Student: The target is a MoaD/ThiS family protein from Candidatus Verstraetearchaeota.

Target sequence: MKVRVKYMAVLRGLSKDPEKDVDFNGSTLAELVDFLRGAEAEPLKSRMFGEGDKMRPDIVVFINDSDSMLTGGMASPLKEGDEIVFLPSVHGG

Starting nanobody: QVQLQESGGGLVQAGGSLRLSCAASGSDMSDYMTTWYRQAPGKQREWVATMITEEELAYASSVEGRFTLSRDNAKNTVYLQMNSLKPEDTAVYYCNLRTIHVMYWGQGTQVTVSS

In silico complex, binder last:
């Protein structure tokens, strides 16, 4: 499945290719995130993933401008040509 | 308790402009990521724009170049300047404040763009 991945804010500056097409074997946000965990390099990888190789809780994800929390979280279905935006929060509070 | 009040919505012709306001009470908005969402009839609520900090702004592809975020710290208010409005921008616009632990929603303001 091919999707468009966009890294925003601090993630953009940590990525060599912050807007790209990603071809991965899967159909859910979790499977895309697993693929990106294996494919992305430092320093982006350390900023996105933390304890237990899980995506950090301050990363907000939009799927075609829908907040992934409203579409099923990590179980959110993806389809061909979807746009996936990763947006870090800088506020921990 | 944090409370949010959106305002500035209304009826406007295509090509026109509106400025939405999201005023907060009960906490300083600068402690939160501020996001605008919108929801058109029969559709899911969709992301419009996010102020992570005053210097870190992000926009959905459908509004980039037309919409601009700003903040007035003295009024504890975030603005969404909406230019070159299209009928497709017709929706209820919601303000959201969040951290990784909490989020707060406003009640929404209607924007209607006639052709």
């Amino acid at each position: 499945m091919k999707v468009r991945v966009k890294y925003m804010a601090v993630l953009r500056g940590l990525s060599k290719d912050p807007e790209k097409d990603v071809d991965f074997n899967g159909s859910t946000l979790a499977e895309l995130v697993d693929f990106l965990r294996g494919a992305e390099a430092e320093p982006l990888k350390s900023r996105m993933f933390g304890e237990g190789d899980k995506m950090r809780p301050d990363i907000v994800v939009f799927i075609n401008d829908s907040d992934s929390m409203l579409t099923g979280g990590m179980a959110s279905p993806l389809k061909e040509g979807d746009e996936i935006v990763f947006l870090p929060s800088v506020h921990g509070g | 308790q944090v409370q949010l009040q959106e305002s500035g919505g209304g009826l406007v012709q295509a090509g026109g402009s509106l400025r939405l306001s999201c005023a907060a009470s009960g906490s300083d908005m600068s402690d939160y990521m501020t996001t605008w969402y919108r929801q058109a009839p029969g559709k899911q609520r969709e992301w419009v724009a996010t102020m992570i900090t005053e210097e870190e702004l992000a926009y959905a592809s459908s509004v980039e170049g037309r919409f601009t975020l700003s903040r007035d710290n003295a009024k504890n208010t975030v603005y969404l300047q909406m230019n070159s409005l299209k009928p497709e921008d017709t929706a209820v616009y919601y303000c959201n404040l969040r951290t990784i632990h909490v989020m707060y929603w406003g009640q929404g303001t209607q924007v209607t763009v006639s052709s």

Tutor: Every structure and binding outcome here is predicted from a model, not measured.

Student: Numbering each chain sequentially, what do the binder changes T53D, E56D and I100K do?

Tutor: Predicted binding is essentially unchanged, so the parent stays. In CDR2, D53 only grazes target V90, while D56 rests against target A9. In CDR3, position 100 trades target D58 for P57.

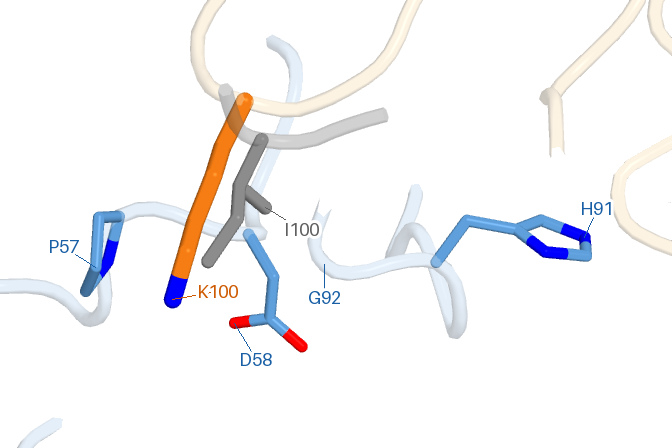
I100K near target P57, D58, H91 and G92, with the old side chain gray, the new one orange and target residues blue. Here and below, any dashes link polar atoms that lie close in one sampled model; the discussion ignores those that don't recur across predictions.

Student: What about I52N, T53D, E56D and H101E?

Tutor: Predicted binding is greatly improved, and this becomes the parent. N52 loosens the contact isoleucine had with target L87 and V90, while D53 now meets target V90 and hydrogen-bonds to H91. E101 loses target G93. T53D and E56D brought no gain in the previous combination, so I52N or H101E probably matters, though neither is isolated.

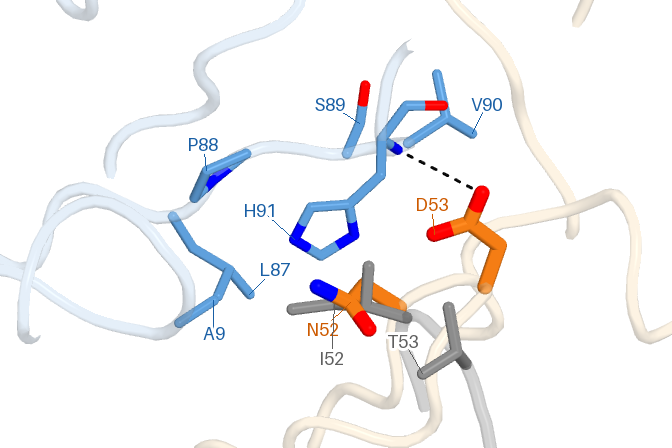
I52N and T53D beside target A9 and L87 through H91.

Student: And A58R, in CDR2?

Tutor: This mutant is expected to be a weaker binder. Alanine skims target M8 and L87, whereas arginine reaches F62. The binder repositions, losing the backbone hydrogen bond from its framework W47 to target D65, and the new positive charge finds no salt bridge.

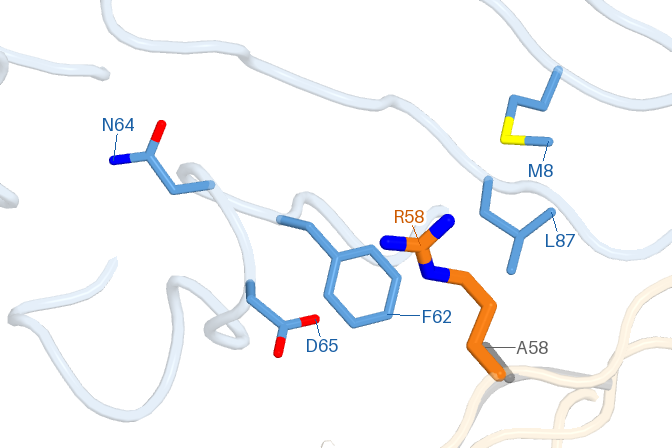
A58R near target M8, F62, N64, D65 and L87, with the old binder laid onto the new pose.

Student: What happens with E54G?

Tutor: Predicted binding improves greatly, and G54 is carried forward. The glutamate's contact with target H91 disappears, but binder D53 gains contact with target S89 and a hydrogen bond to the V90 backbone. Glycine's flexibility may let CDR2 settle against this target loop.

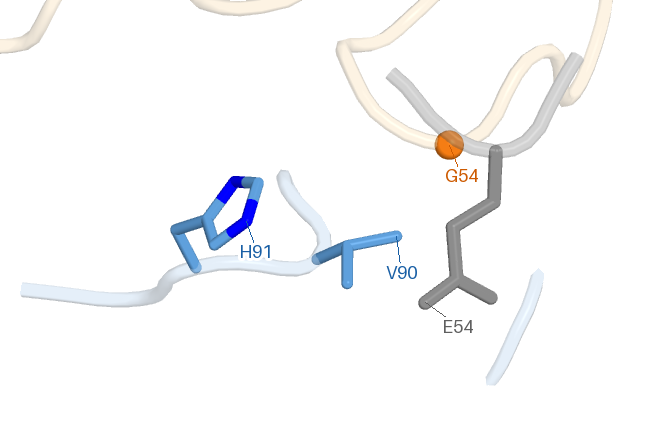
E54G beside target V90 and H91.

Student: How does G54Q compare?

Tutor: It is expected to be a much weaker binder. Glutamine touches target H91 as glutamate did, and binder D53 loses both contacts it just gained. Positioning D53 seems worth more than touching H91 from position 54.

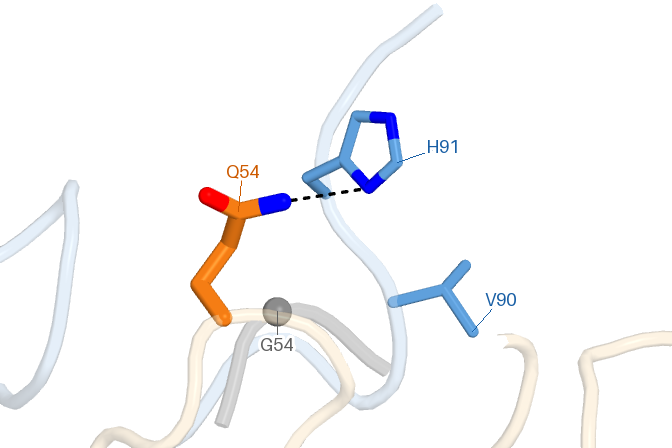
G54Q beside target V90 and H91.

Student: What about G54L, L57V and R98H?

Tutor: Predicted binding is sharply reduced, with no reliable binding arrangement. In the parent, G54 and L57 hardly meet the target, while R98 in CDR3 contacts target V60 and M69 and forms a salt bridge with D67. Shorter, mostly neutral histidine would struggle to replace that, but any of the changes could contribute.

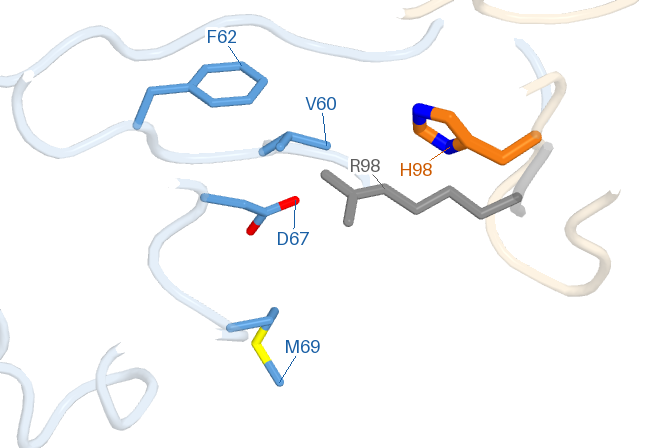
R98H near target V60, F62, D67 and M69.

Student: What does A58R do now that the parent has G54?

Tutor: Predicted binding is again reduced. This time arginine lies against target F62 and V85, hydrogen-bonds to the N64 backbone and forms a salt bridge with E83. Losing the bond from binder W47 to target D65, and the contact from binder T50 to target L87, may outweigh those gains.

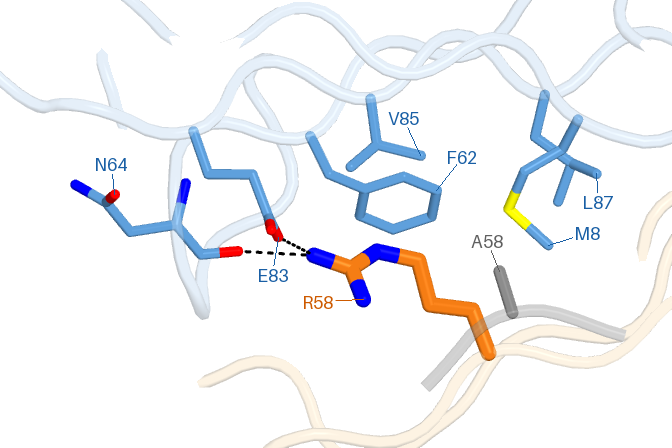
A58R among target M8, F62, N64, E83, V85 and L87.

Student: And A58R together with T99D and I100K?

Tutor: This is expected to be a stronger binder, and it becomes the parent. R58 makes the same contacts as when introduced alone, so the CDR3 pair makes the difference. Position 99 has no lasting target contact before or after. K100 keeps target P57 and D58 and adds G93. Its charge may suit the acidic D58, but its effect cannot be separated from T99D.

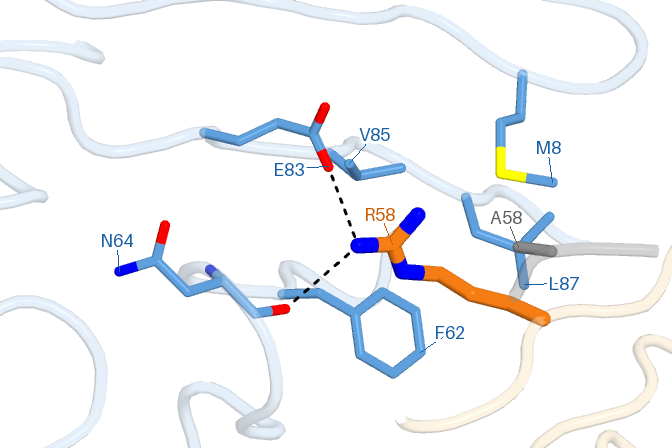
A58R with target M8, F62, N64, E83, V85 and L87 around it.

Student: What does E101D do?

Tutor: It leaves predicted binding about the same, and the parent keeps E101. The shorter acid mostly withdraws from target P57, while binder R45 picks up target L70. The P57 contact from this position appears dispensable.

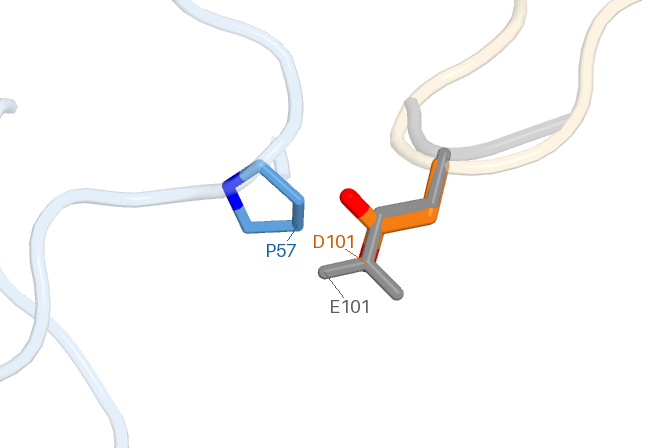
E101D next to target P57.

Student: And R58T?

Tutor: Expect a much weaker binder. Threonine touches target M8 but gives up arginine's links to F62, N64, E83 and V85. The binder moves, bringing its E46 near the similarly charged target D65. In this parent, arginine's reach and charge appear to anchor the arrangement.

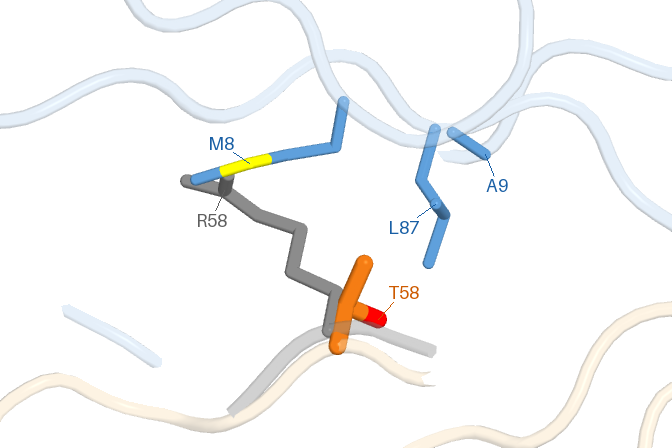
R58T near target M8, A9 and L87, with the old binder overlaid on the new pose.

Student: How about R98F?

Tutor: Predicted binding is greatly reduced. Phenylalanine still meets target V60, but its ring cannot replace arginine's hydrogen bond to the P57 backbone. Binder Y37 and W47 also lose contact with target D67. Hydrophobic contact alone seems insufficient here.

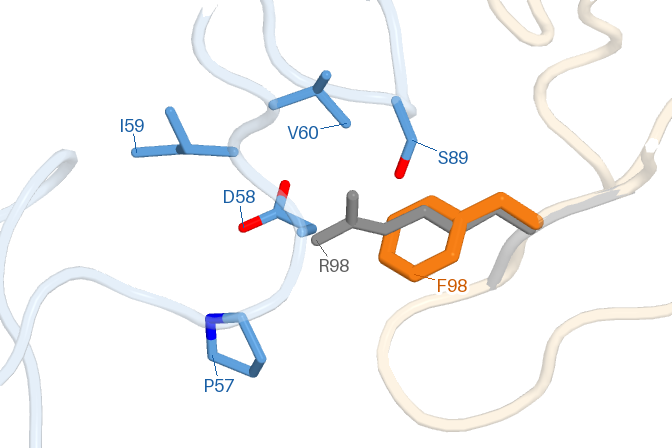
R98F near target P57 through V60, and S89.

Student: What about T50N, N52F, G54K and R58H?

Tutor: The mutant is expected to bind far more weakly, and has no dependable placement. The changes replace T50, which touches target F62, and N52, which bonds to the target P88 backbone, along with the glycine and the salt-bridging arginine. Their individual costs are unknown.

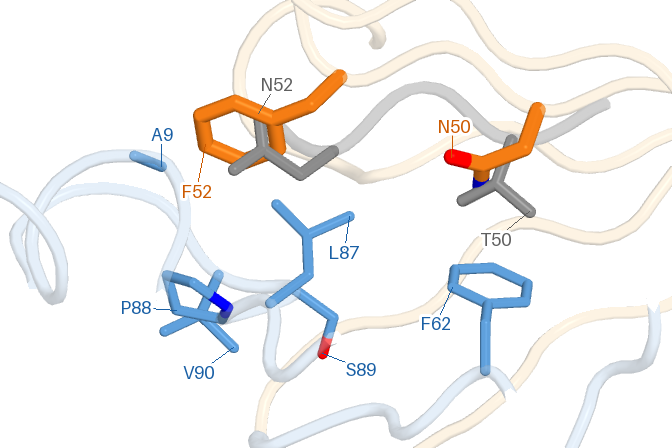
N52F and T50N near target A9, F62 and L87 through V90.

Student: And T50N, G54N, L57M and K100I?

Tutor: Predicted binding drops steeply, and how the mutant would sit is uncertain. The parent's contacts from T50 to target F62 and from K100 to target P57, D58 and G93 are at stake. Replacing G54 is also suspect, though nothing singles it out.

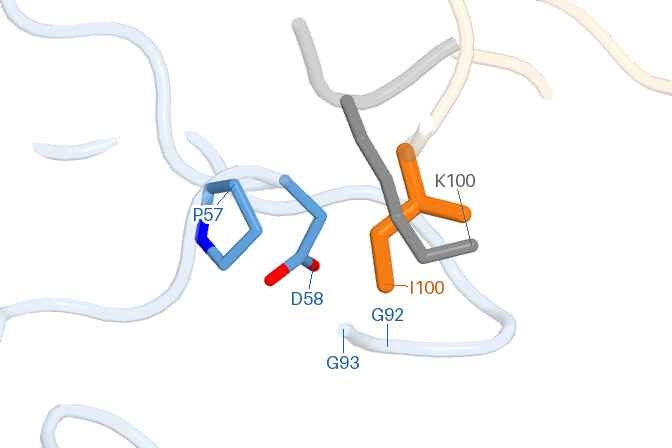
K100I near target P57, D58, G92 and G93, with the mutant laid onto the parent's pose.

Student: What comes of G54A, Y59W, K100Y and E101F?

Tutor: A much weaker binder is expected. Y100 retains only target P57, A54 and F101 make no persistent contact, and W59 just brushes target D65, as tyrosine did. Binder R58 and R98 lose their hydrogen bonds to the target backbone, although R98 regains its salt bridge with D67. The added aromatic bulk finds no new partner.

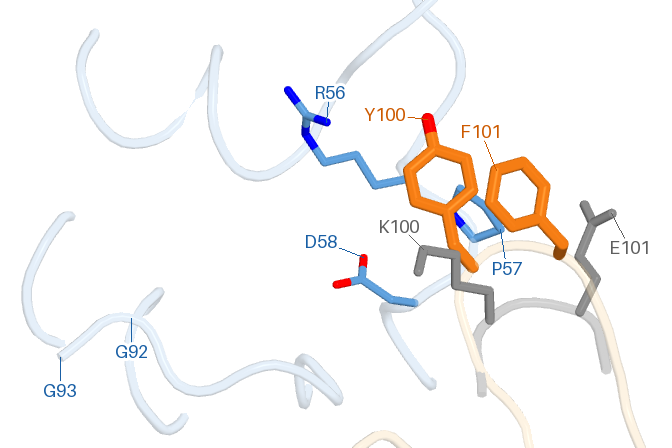
K100Y and E101F near target R56, P57, D58, G92 and G93.

Student: What about M33A, D53E, G54D and R58N?

Tutor: Predicted binding is strongly reduced. In CDR1, A33 exchanges methionine's hydrophobic contacts with target V60 and L87 for S89. E53 keeps target H91 but loses the bond to V90, and D54 scarcely reaches H91. N58 leaves target E83 for M8, A9 and L87. The binder reorients, and its Y37 loses target D67 and M69, so the cost may be shared.

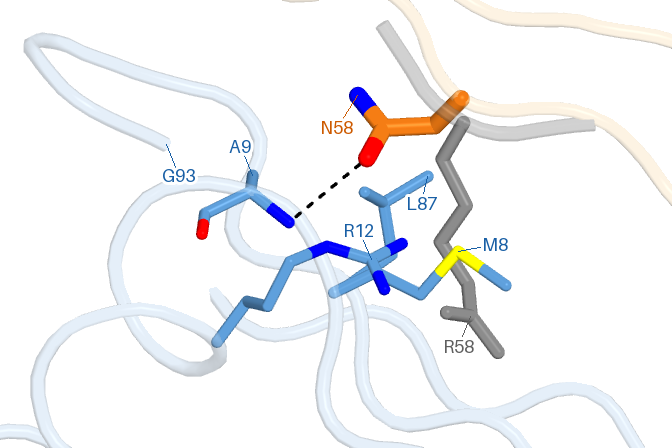
R58N near target M8, A9, R12, L87 and G93, with the old binder laid onto the new pose.

Student: And G54P?

Tutor: This too is expected to be a far weaker binder. Proline loses glycine's faint contact with target V90, and the binder shifts, separating its Y37 from target M69. The rigid ring probably restricts the loop, consistent with a need for glycine's freedom.

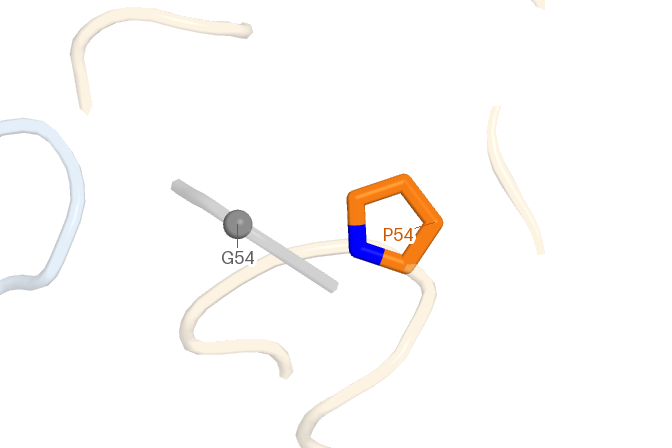
G54P, with the old binder laid onto the new pose and no target residue close enough to draw.

Student: What do D53S, D56E and K100Y do?

Tutor: They greatly reduce predicted binding. S53 bonds to the backbone of target S89 and H91, but loses aspartate's bonds to the V90 backbone and H91 side chain. E56 keeps target A9, while Y100 trades target P57 and G93 for V90. Binder R58 also loses its salt bridge with target E83. Weaker polar anchoring is a plausible cause.

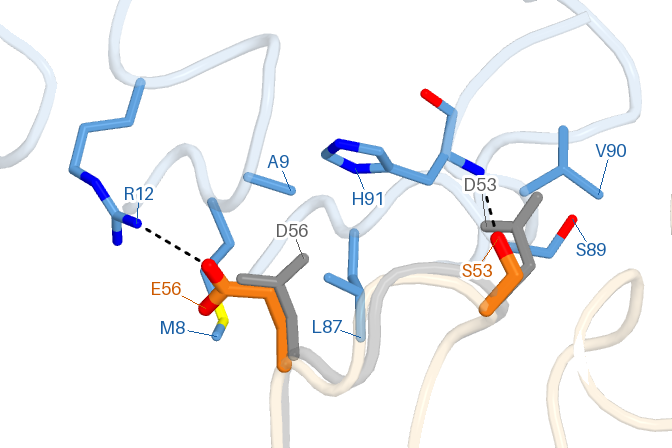
D53S and D56E near target M8, A9, R12, L87, S89, V90 and H91.

Student: And N52Y, R98G, E101K and M103L?

Tutor: Predicted binding is much reduced, with no trustworthy complex to inspect. Glycine removes the R98 side chain that reaches target P57 and V60, and tyrosine may crowd the space by target L87 and P88. The parent's E101 and M103 touch target P57 and M69, respectively. No single change can be blamed.

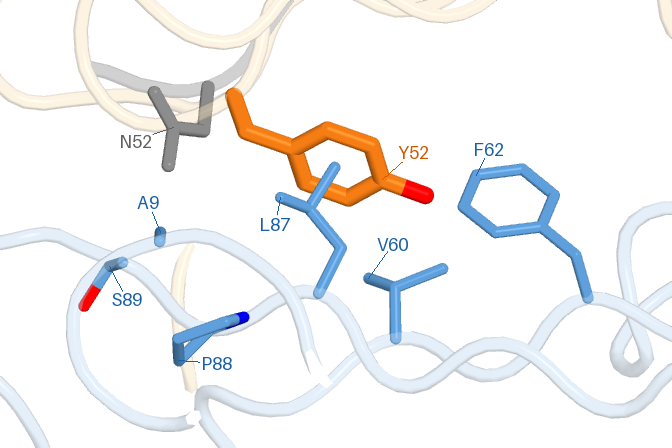
N52Y near target A9, V60, F62, L87, P88 and S89, with the mutant overlaid on the parent's pose.

Student: Which design is best overall?

Tutor: The parent carrying I52N, T53D, E54G, E56D, A58R, T99D, I100K and H101E. It is expected to be a much stronger binder than the start, and its interface is predicted with confidence.

Final sequence: QVQLQESGGGLVQAGGSLRLSCAASGSDMSDYMTTWYRQAPGKQREWVATMNDGEDLRYASSVEGRFTLSRDNAKNTVYLQMNSLKPEDTAVYYCNLRDKEVMYWGQGTQVTVSS

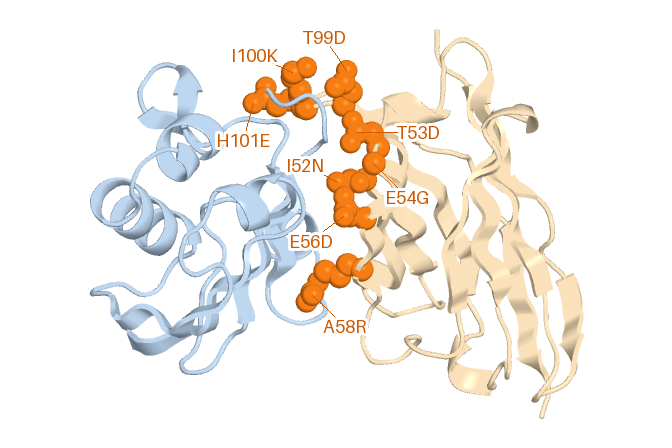
The final complex, with the target pale blue, the binder pale orange and side chains that differ from the start as orange spheres.

Student: So what does this target want from a binder?

Tutor: The predictions favor small polar residues, N52 and D53, against the target's P88 to H91 stretch, with glycine beside them at 54. They favor arginine at 98 for target P57 and V60. Arginine at 58 reaches target N64 and E83, but helps only in company, here with D99 and K100.

Binder M33, T50 and W47 cover the hydrophobic strand residues V60, F62 and L87 of the target, while binder Y37, M103 and W105 meet target M69. These contacts are retained rather than individually tested. Position 101 accepts either acid.

The predictions argue against replacing G54, shortening R58 once it is established, or putting phenylalanine at 98. Mutants with aromatics at 52, 100 or 101 also fare poorly, though always alongside other changes.